# A nanobody on a thioesterase-domain protein: a residue-by-residue design notebook

The target is a bacterial thioesterase domain-containing protein, and the site considered here is chemically mixed. Its N-terminal strip offers His4, Lys5 and the flat, greasy Pro6 and Pro7. Next comes a helix with the acids Asp11 and Glu14 beside Val12 and Tyr15. Across the site lie the basic Arg84, the loop residues Val80 and Ser81, and a C-terminal tail containing Leu142 and Ala143. A binder has to cover nonpolar patches while placing its charges correctly, because acidic and basic groups sit close together.

The binder is a nanobody. In the starting model, its Lys55 forms salt bridges with the target's Asp11 and Glu14, its Asp97 forms one with Arg84, and its Trp57 lies against Pro7 and Asp11. Both chains are numbered sequentially from their first residue, not by an antibody scheme.

Every structure and every change in binding below is computed by a structure prediction model; nothing here is measured.

Target sequence: MSEHKPPTHEDVIEYLRDIEPRTVHQTLGLRITRFAAEGCVVETEVDARLFQHAGIVHGGIYALMAESAASTAAAFAVDVSQFRVAGQEISCSHVRPATGGSLRAEARLIHRGKSSLVYLADVENDGKLVSTCRITMAVRPLAG

Starting nanobody sequence: EVQLVESGGGLVQAGGSLRLSCVASGITYLTDYMAWYRQPPGNERDWVATILGTKLWYADSVKGRFTVSRDNAKNTLYLQMNSLEPEDTATYYCWDDFRDIWGQGTLVTVSS

Each design modifies the working design, meaning the best one so far.

## 1. Leu30→Ile + Trp57→Phe + Asp97→Arg

This design combines three replacements, Leu30→Ile, Trp57→Phe and Asp97→Arg, and computed binding goes up. It becomes the working design. Residue 30, in CDR1, has no lasting target contact before or after. In CDR2, Phe57 keeps the contacts with the target's Pro7 and Asp11 and adds Glu3. In CDR3, Asp97 gives up its salt bridge with the target's Arg84, yet the arginine side chain hydrogen-bonds to the backbone of Val80 and Phe83 and lies against Arg84 and Leu142. The pose also shifts, so the gain cannot be assigned to any one replacement.

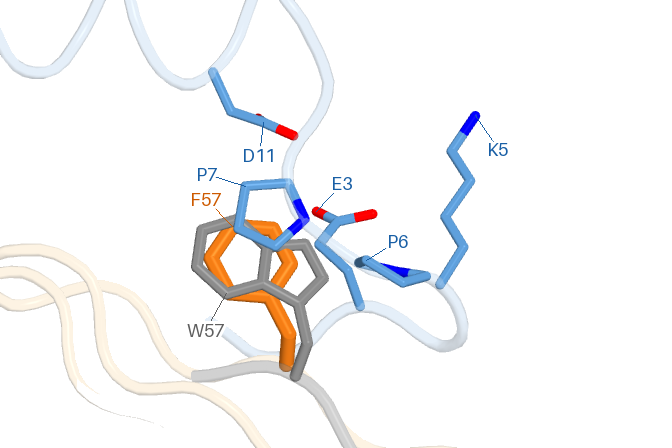
Close-up of Trp57→Phe, with the old side chain in gray, the new one in orange and the target's Glu3, Lys5, Pro6, Pro7 and Asp11 in blue. Each close-up shows one of several predicted models, with close polar atoms joined by dashes; some don't hold up in repeat predictions, and the text doesn't count them.

## 2. Arg99→Leu

With the single CDR3 replacement Arg99→Leu, computed binding goes up again, and leucine is carried forward. Arg99 only grazes the target's Arg84, and Leu99 makes no lasting contact at all. Elsewhere, the binder's Asp32 loses a salt bridge with the target's Arg22. The contacts therefore do not account for the gain. One possible reason is that a positive charge is removed from the neighborhood of the positively charged Arg84.

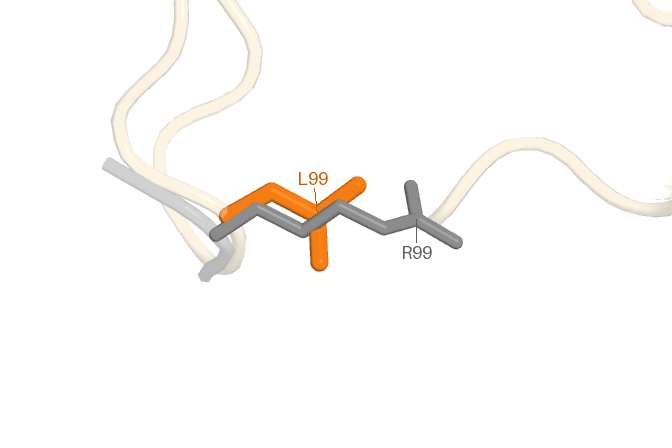
Close-up of Arg99→Leu, with no target residue close enough to be drawn.

## 3. Leu52→Ala

Replacing Leu52 with alanine makes computed binding drop sharply, so the working design stays as it is. Leu52, in CDR2, touches the target's Pro7, Asp11, Val12 and Tyr15. With alanine there, the model no longer settles on a reliable binding arrangement, so there are no new contacts to compare. The likely reason is size: alanine is too small to cover the nonpolar surface that leucine covers.

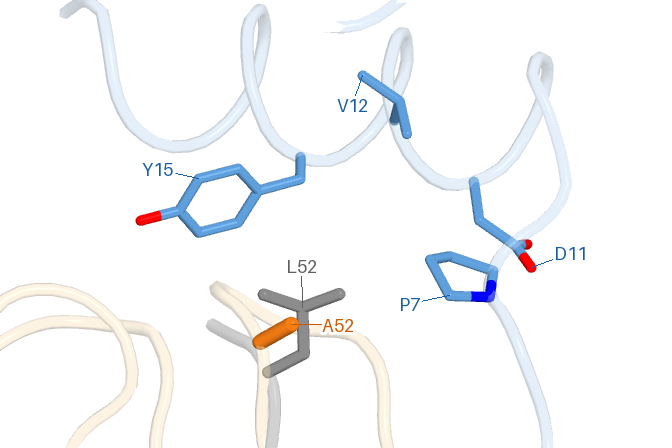
Close-up of Leu52→Ala, with the target's Pro7, Asp11, Val12 and Tyr15.

## 4. Leu52→Phe + Phe57→His + Tyr58→Arg

Three CDR2 replacements come together here, Leu52→Phe, Phe57→His and Tyr58→Arg, and computed binding goes down by a large margin. The working design is kept. Before the change, Leu52 and Phe57 cover the target's Pro7 and Asp11 between them, while Tyr58 touches Ser2 and pairs backbone to backbone with Glu3. Afterwards the predicted placement is too uncertain to read. Swapping nonpolar Phe57 for a more polar ring may contribute, but this design cannot separate the three effects.

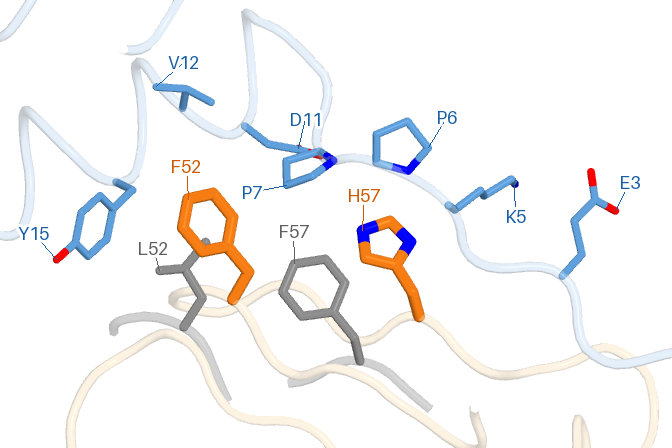
Close-up of Leu52→Phe and Phe57→His, with the target's Glu3, Lys5, Pro6, Pro7, Asp11, Val12 and Tyr15.

## 5. Phe57→Glu

Phe57→Glu, made alone, sends computed binding down, and phenylalanine stays. Phe57 rests on the target's Glu3, Pro7 and Asp11; Glu57 has only a marginal contact with Lys5. The pose moves as well. The binder's Asp32 gains a salt bridge with the target's Arg22 but loses its hydrogen bond to Tyr15, while Trp47 leaves Pro6 and Thr50 leaves Pro7. Charge offers a plausible reason: a negative side chain is poorly suited to a spot beside Glu3 and Asp11.

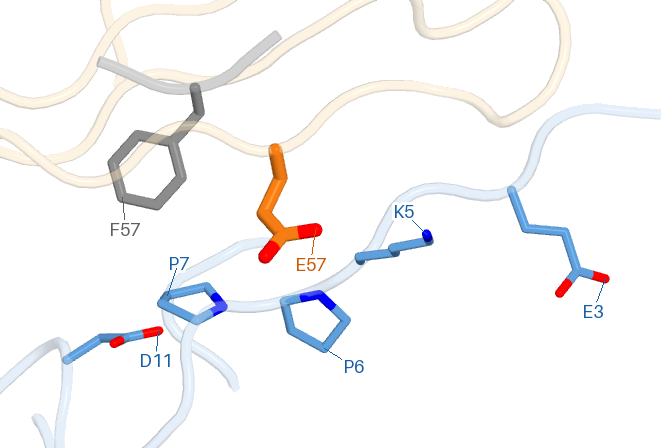
Close-up of Phe57→Glu, with the target's Glu3, Lys5, Pro6, Pro7 and Asp11.

## 6. Tyr33→Pro + Leu56→Phe

The paired replacements Tyr33→Pro in CDR1 and Leu56→Phe in CDR2 cost a great deal of computed binding, and neither is kept. Tyr33 lies against the target's Pro7, and Leu56 contributes a backbone-to-backbone hydrogen bond with Glu3. The new model gives no dependable pose. Losing the aromatic ring at 33 is a possible cause, but the pair leaves the effect of Phe56 unresolved.

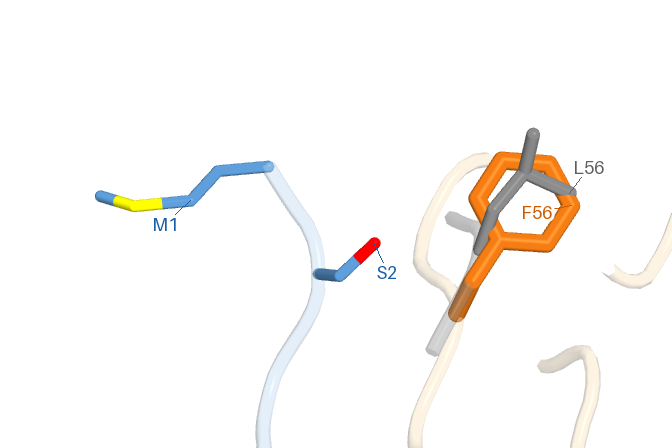
Close-up of Leu56→Phe, with the target's Met1 and Ser2.

## 7. Leu52→Phe + Trp95→Phe + Arg97→Val

With Leu52→Phe, Trp95→Phe and Arg97→Val together, computed binding goes down, and the working design is unchanged. Phe52 reaches the same four target residues as leucine, and Phe95 still touches Leu142. The clearest local loss is at 97. Valine keeps Leu142 but gives up Arg84 and the hydrogen bonds to the backbone of Val80 and Phe83, which its nonpolar side chain cannot make. The pose shifts too, and Asp32 loses its hydrogen bond to the target's Tyr15, so position 97 is a suspect rather than a proven cause.

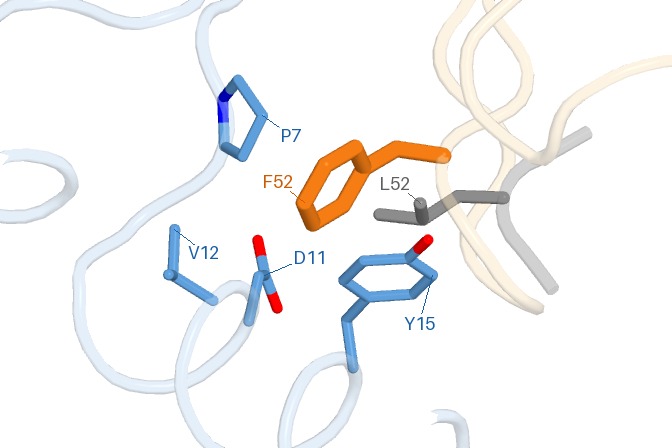
Close-up of Leu52→Phe, with the target's Pro7, Asp11, Val12 and Tyr15.

## 8. Gly53→His + Arg97→Gln

Gly53→His and Arg97→Gln are made together, and computed binding falls steeply; both are dropped. Gly53, in CDR2, merely brushes the target's Tyr15, whereas Arg97 holds the backbone of Val80 and Phe83 and touches Arg84 and Leu142. No trustworthy arrangement emerges from the model. Glutamine is polar but shorter than arginine and may not reach as far, though the bulk added at 53 could matter just as much.

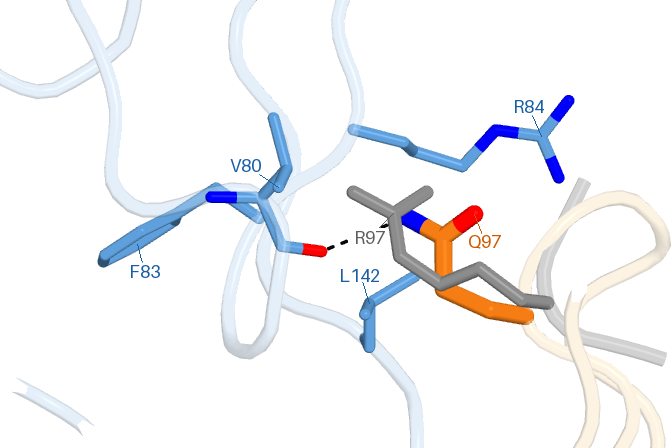
Close-up of Arg97→Gln, with the target's Val80, Phe83, Arg84 and Leu142.

## 9. Phe57→Gly

Phe57→Gly is a single replacement, and computed binding goes down severely. Phenylalanine remains in the working design. Glycine has no side chain to take over the contacts with the target's Glu3, Pro7 and Asp11, and the predicted pose loses its reliability. Because nothing else changes, the result suggests that the bulk of the ring matters at this position.

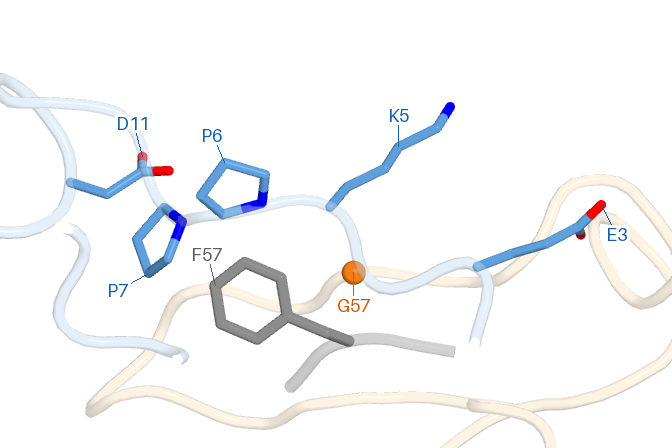
Close-up of Phe57→Gly, with the target's Glu3, Lys5, Pro6, Pro7 and Asp11.

## 10. Tyr33→Ile

For Tyr33→Ile alone, computed binding goes far down, and tyrosine is retained. Ile33 leaves the target's Pro7 and contacts Tyr15 and Leu142 instead, as the whole pose shifts. Thr50 gains a side-chain hydrogen bond to the backbone of Ser81, and Tyr37 meets Ala143. Against that, Asp32 loses its hydrogen bond to Tyr15 and ends up near the target's Asp18, a like charge, while Trp47 loses Lys5 and Pro6. A nonpolar side chain alone does not seem to be enough here; the aromatic ring probably matters.

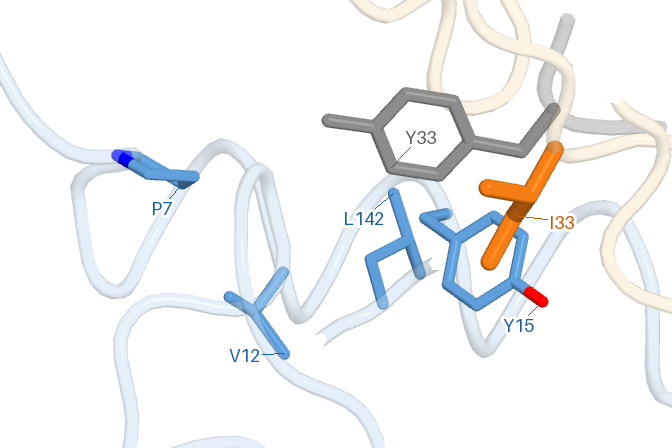
Close-up of Tyr33→Ile, with the target's Pro7, Val12, Tyr15 and Leu142.

## 11. Arg97→Asp + Leu99→Arg

Arg97→Asp and Leu99→Arg restore the starting residues at both CDR3 positions, and computed binding collapses. The working design keeps Arg97 and Leu99. Arg97's hydrogen bonds to the backbone of the target's Val80 and Phe83 are at stake, while Leu99 has no lasting contact to lose. The new pose cannot be read with confidence. Arg99 again brings positive charge toward the target's Arg84, which may hurt, but the two replacements are not separated.

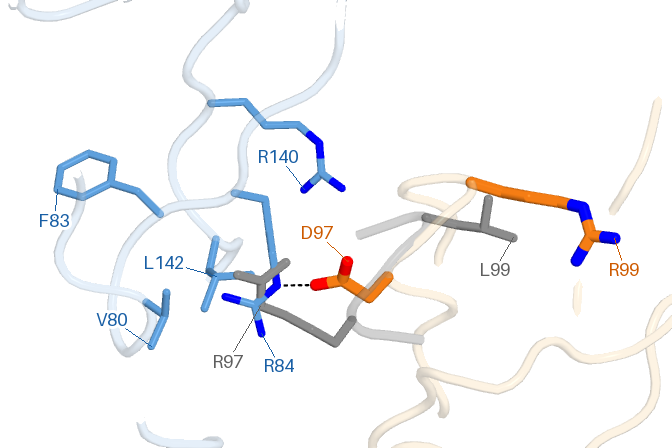
Close-up of Arg97→Asp and Leu99→Arg, with the target's Val80, Phe83, Arg84, Arg140 and Leu142.

## 12. Thr54→Lys + Asp100→Pro

Thr54→Lys in CDR2 and Asp100→Pro in CDR3 are made together, and computed binding goes up. Both are carried forward. Residue 54 has no lasting target contact in either form. Asp100 gives up a salt bridge with the target's Arg84 and a hydrogen bond to the backbone of Ala143. Pro100 instead touches Val80, Arg84 and Leu142, and its backbone hydrogen-bonds to Arg84. Trp95 moves from Leu142 to Val80 and Ser81, and Tyr33 gains Val12. A nonpolar residue plausibly suits Val80 and Leu142, though Lys54's share of the gain is unknown.

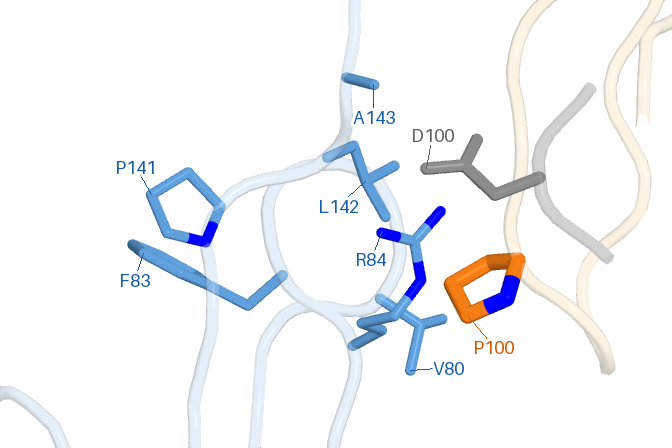
Close-up of Asp100→Pro, with the target's Val80, Phe83, Arg84, Pro141, Leu142 and Ala143.

## 13. Tyr33→Trp

Tyr33→Trp, on its own, takes computed binding up, and tryptophan enters the working design. Trp33 keeps the target's Val12, trades Pro7 for Tyr15, and offers a larger aromatic surface, which may be why it does better. CDR3 also rearranges. Trp95's side chain hydrogen-bonds to the backbone of Ser81 and meets Arg84, and Asp96 gains a backbone hydrogen bond to Arg84. In exchange, Phe98 loses Tyr15 and Pro100 loses its packing against Arg84.

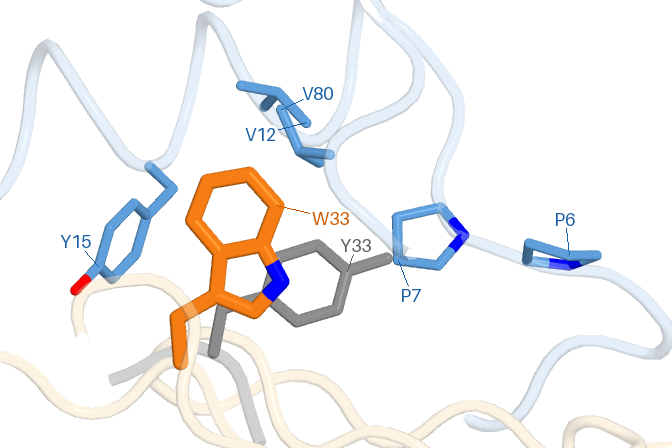
Close-up of Tyr33→Trp, with the target's Pro6, Pro7, Val12, Tyr15 and Val80.

## 14. Asp32→Thr

Asp32→Thr brings a large fall in computed binding, and aspartate stays. Asp32, in CDR1, hydrogen-bonds to the target's Tyr15 and forms a salt bridge with Arg22. Thr32 has only a faint contact with Tyr15; being uncharged, it cannot replace the salt bridge. The pose shifts: Trp33 gains Pro7 and Phe76, but Trp95 loses its hydrogen bond to Ser81, and the binder's Asp60 comes close to the target's Glu3, a like charge.

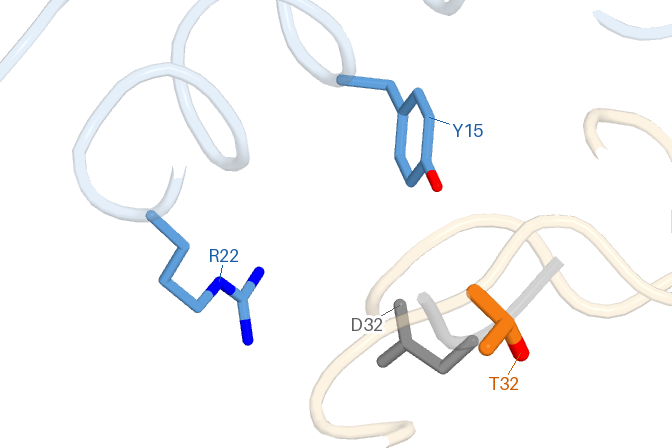
Close-up of Asp32→Thr, with the target's Tyr15 and Arg22.

## 15. Leu56→Lys

Leu56→Lys drives computed binding far down, so leucine is kept. Leu56 pairs backbone to backbone with the target's Met1 and Glu3; Lys56 has no lasting contact. In the shifted pose, Asp32 loses its hydrogen bond to Tyr15, Trp47 leaves Pro6 and Thr50 leaves Pro7. New contacts from Lys55, Trp95 and Arg97 do not make up for this. Since leucine's listed contacts come from its backbone, they do not show why its side chain matters.

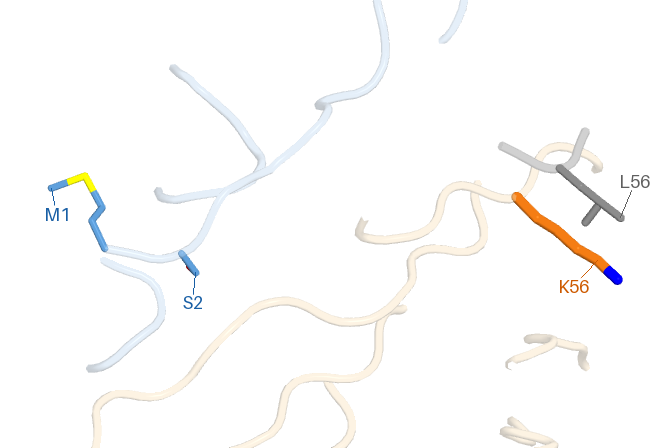
Close-up of Leu56→Lys, with the target's Met1 and Ser2.

## 16. Arg97→Trp

Under Arg97→Trp, computed binding goes down, and arginine stays. In the working design Arg97 now touches the target's Val80 and makes a backbone hydrogen bond to Arg84, despite the like charge nearby. Trp97 covers Ala75 and Val80 but loses that hydrogen bond. Asp32 also loses its bond to Tyr15, and Trp95 loses Ser81's backbone and Arg84. Extra aromatic surface apparently does not repay these polar losses.

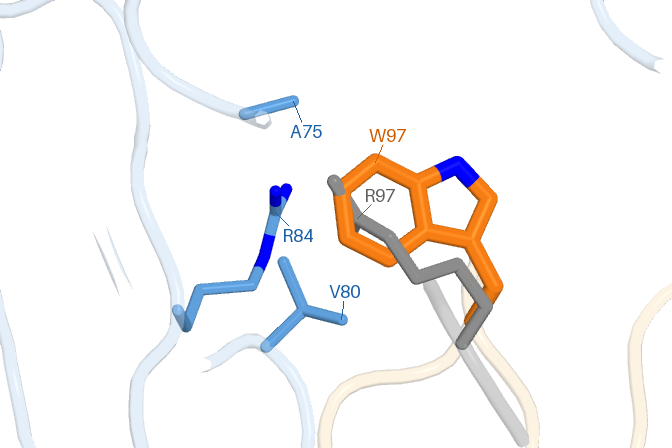
Close-up of Arg97→Trp, with the target's Ala75, Val80 and Arg84.

## 17. Thr50→Ile + Ala59→Thr + Leu99→Trp

Thr50→Ile, Ala59→Thr and Leu99→Trp, tested together, lower computed binding, and none is adopted. Ile50 still rests on the target's Pro7, and residue 59 stays at the margin of His4. Trp99, however, loses the backbone hydrogen bond that Leu99 now makes to Arg84. Asp32's bond to Tyr15 and Trp95's bond to Ser81 disappear too. The bulk of Trp99 may disturb CDR3, but the combination leaves that open.

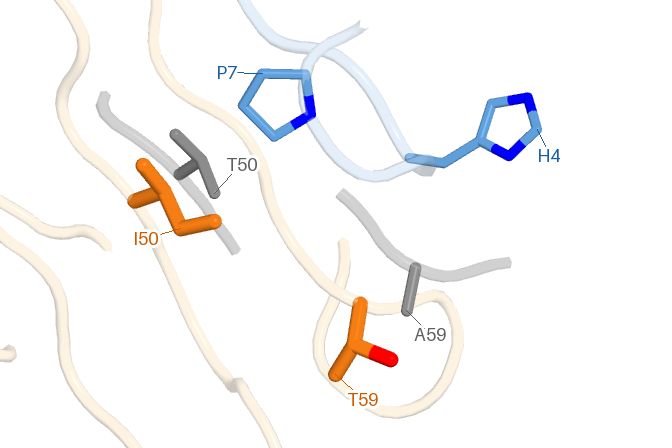
Close-up of Thr50→Ile and Ala59→Thr, with the target's His4 and Pro7.

## 18. Asp32→Pro + Leu52→Val + Leu56→Ile

Asp32→Pro, Leu52→Val and Leu56→Ile go in together, and computed binding plunges; the working design stands. Asp32 holds the target's Tyr15 and Arg22, Leu52 covers Pro7, Asp11 and Tyr15, and Leu56 pairs with the backbone of Met1 and Glu3. The model finds no clear pose for the new version. Proline has no charge with which to answer Arg22, a likely part of the loss, but the shares of Val52 and Ile56 cannot be told apart.

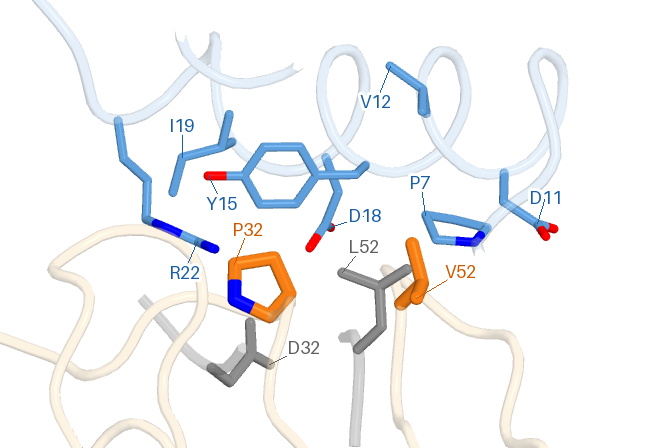
Close-up of Leu52→Val and Asp32→Pro, with the target's Pro7, Asp11, Val12, Tyr15, Asp18, Ile19 and Arg22.

## The final design

The best design is the one reached with Tyr33→Trp. It carries Leu30→Ile, Tyr33→Trp, Thr54→Lys, Trp57→Phe, Asp97→Arg, Arg99→Leu and Asp100→Pro, and its computed binding is far above that of the starting nanobody.

Final nanobody sequence: EVQLVESGGGLVQAGGSLRLSCVASGITYITDWMAWYRQPPGNERDWVATILGKKLFYADSVKGRFTVSRDNAKNTLYLQMNSLEPEDTATYYCWDRFLPIWGQGTLVTVSS

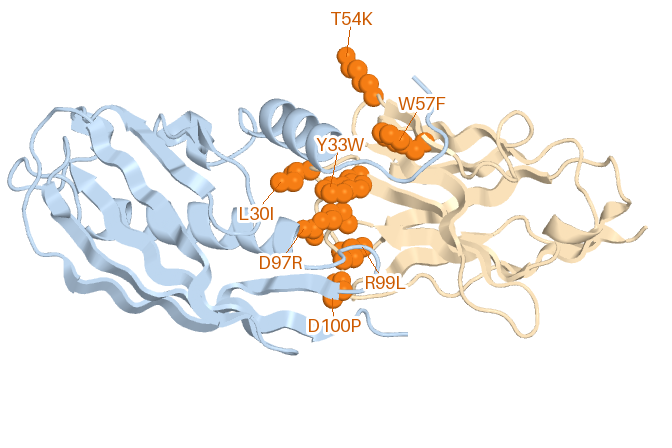
The whole final complex, with the target in pale blue, the binder in pale orange and the side chains that differ from the start as orange spheres.

## What this target wants from a binder

The predictions favor an acid at position 32, where aspartate can answer the target's Tyr15 and Arg22; threonine alone is far worse. At 33 they favor a large aromatic residue, with tryptophan ahead of tyrosine and isoleucine far behind.

In CDR2, position 52 calls for a nonpolar side chain of leucine's size against Pro7, Asp11 and Tyr15. Alanine fails there, while phenylalanine and valine were tried only in combinations that lost. Position 57 wants phenylalanine beside Glu3, Pro7 and Asp11, and both glycine and glutamate should be avoided. Leucine is best kept at 56, where lysine does badly. Lys55 bridges Asp11 and Glu14 in the final model, a sensible match of charges, though no replacement tests it.

In CDR3, arginine at 97 outperforms tryptophan, and the other alternatives there lost only in company. Leucine at 99 is better than arginine, perhaps because Arg84 is near. Proline at 100 suits the final design, although it arrived with Lys54 and its own effect is unproven.

Overall, the predictions favor aromatic and nonpolar cover for Pro7, Val12 and Tyr15, positive charge toward Asp11 and Glu14, and negative charge toward Arg22. They warn against shrinking the central CDR2 side chains and against placing an acid beside Glu3 and Asp11.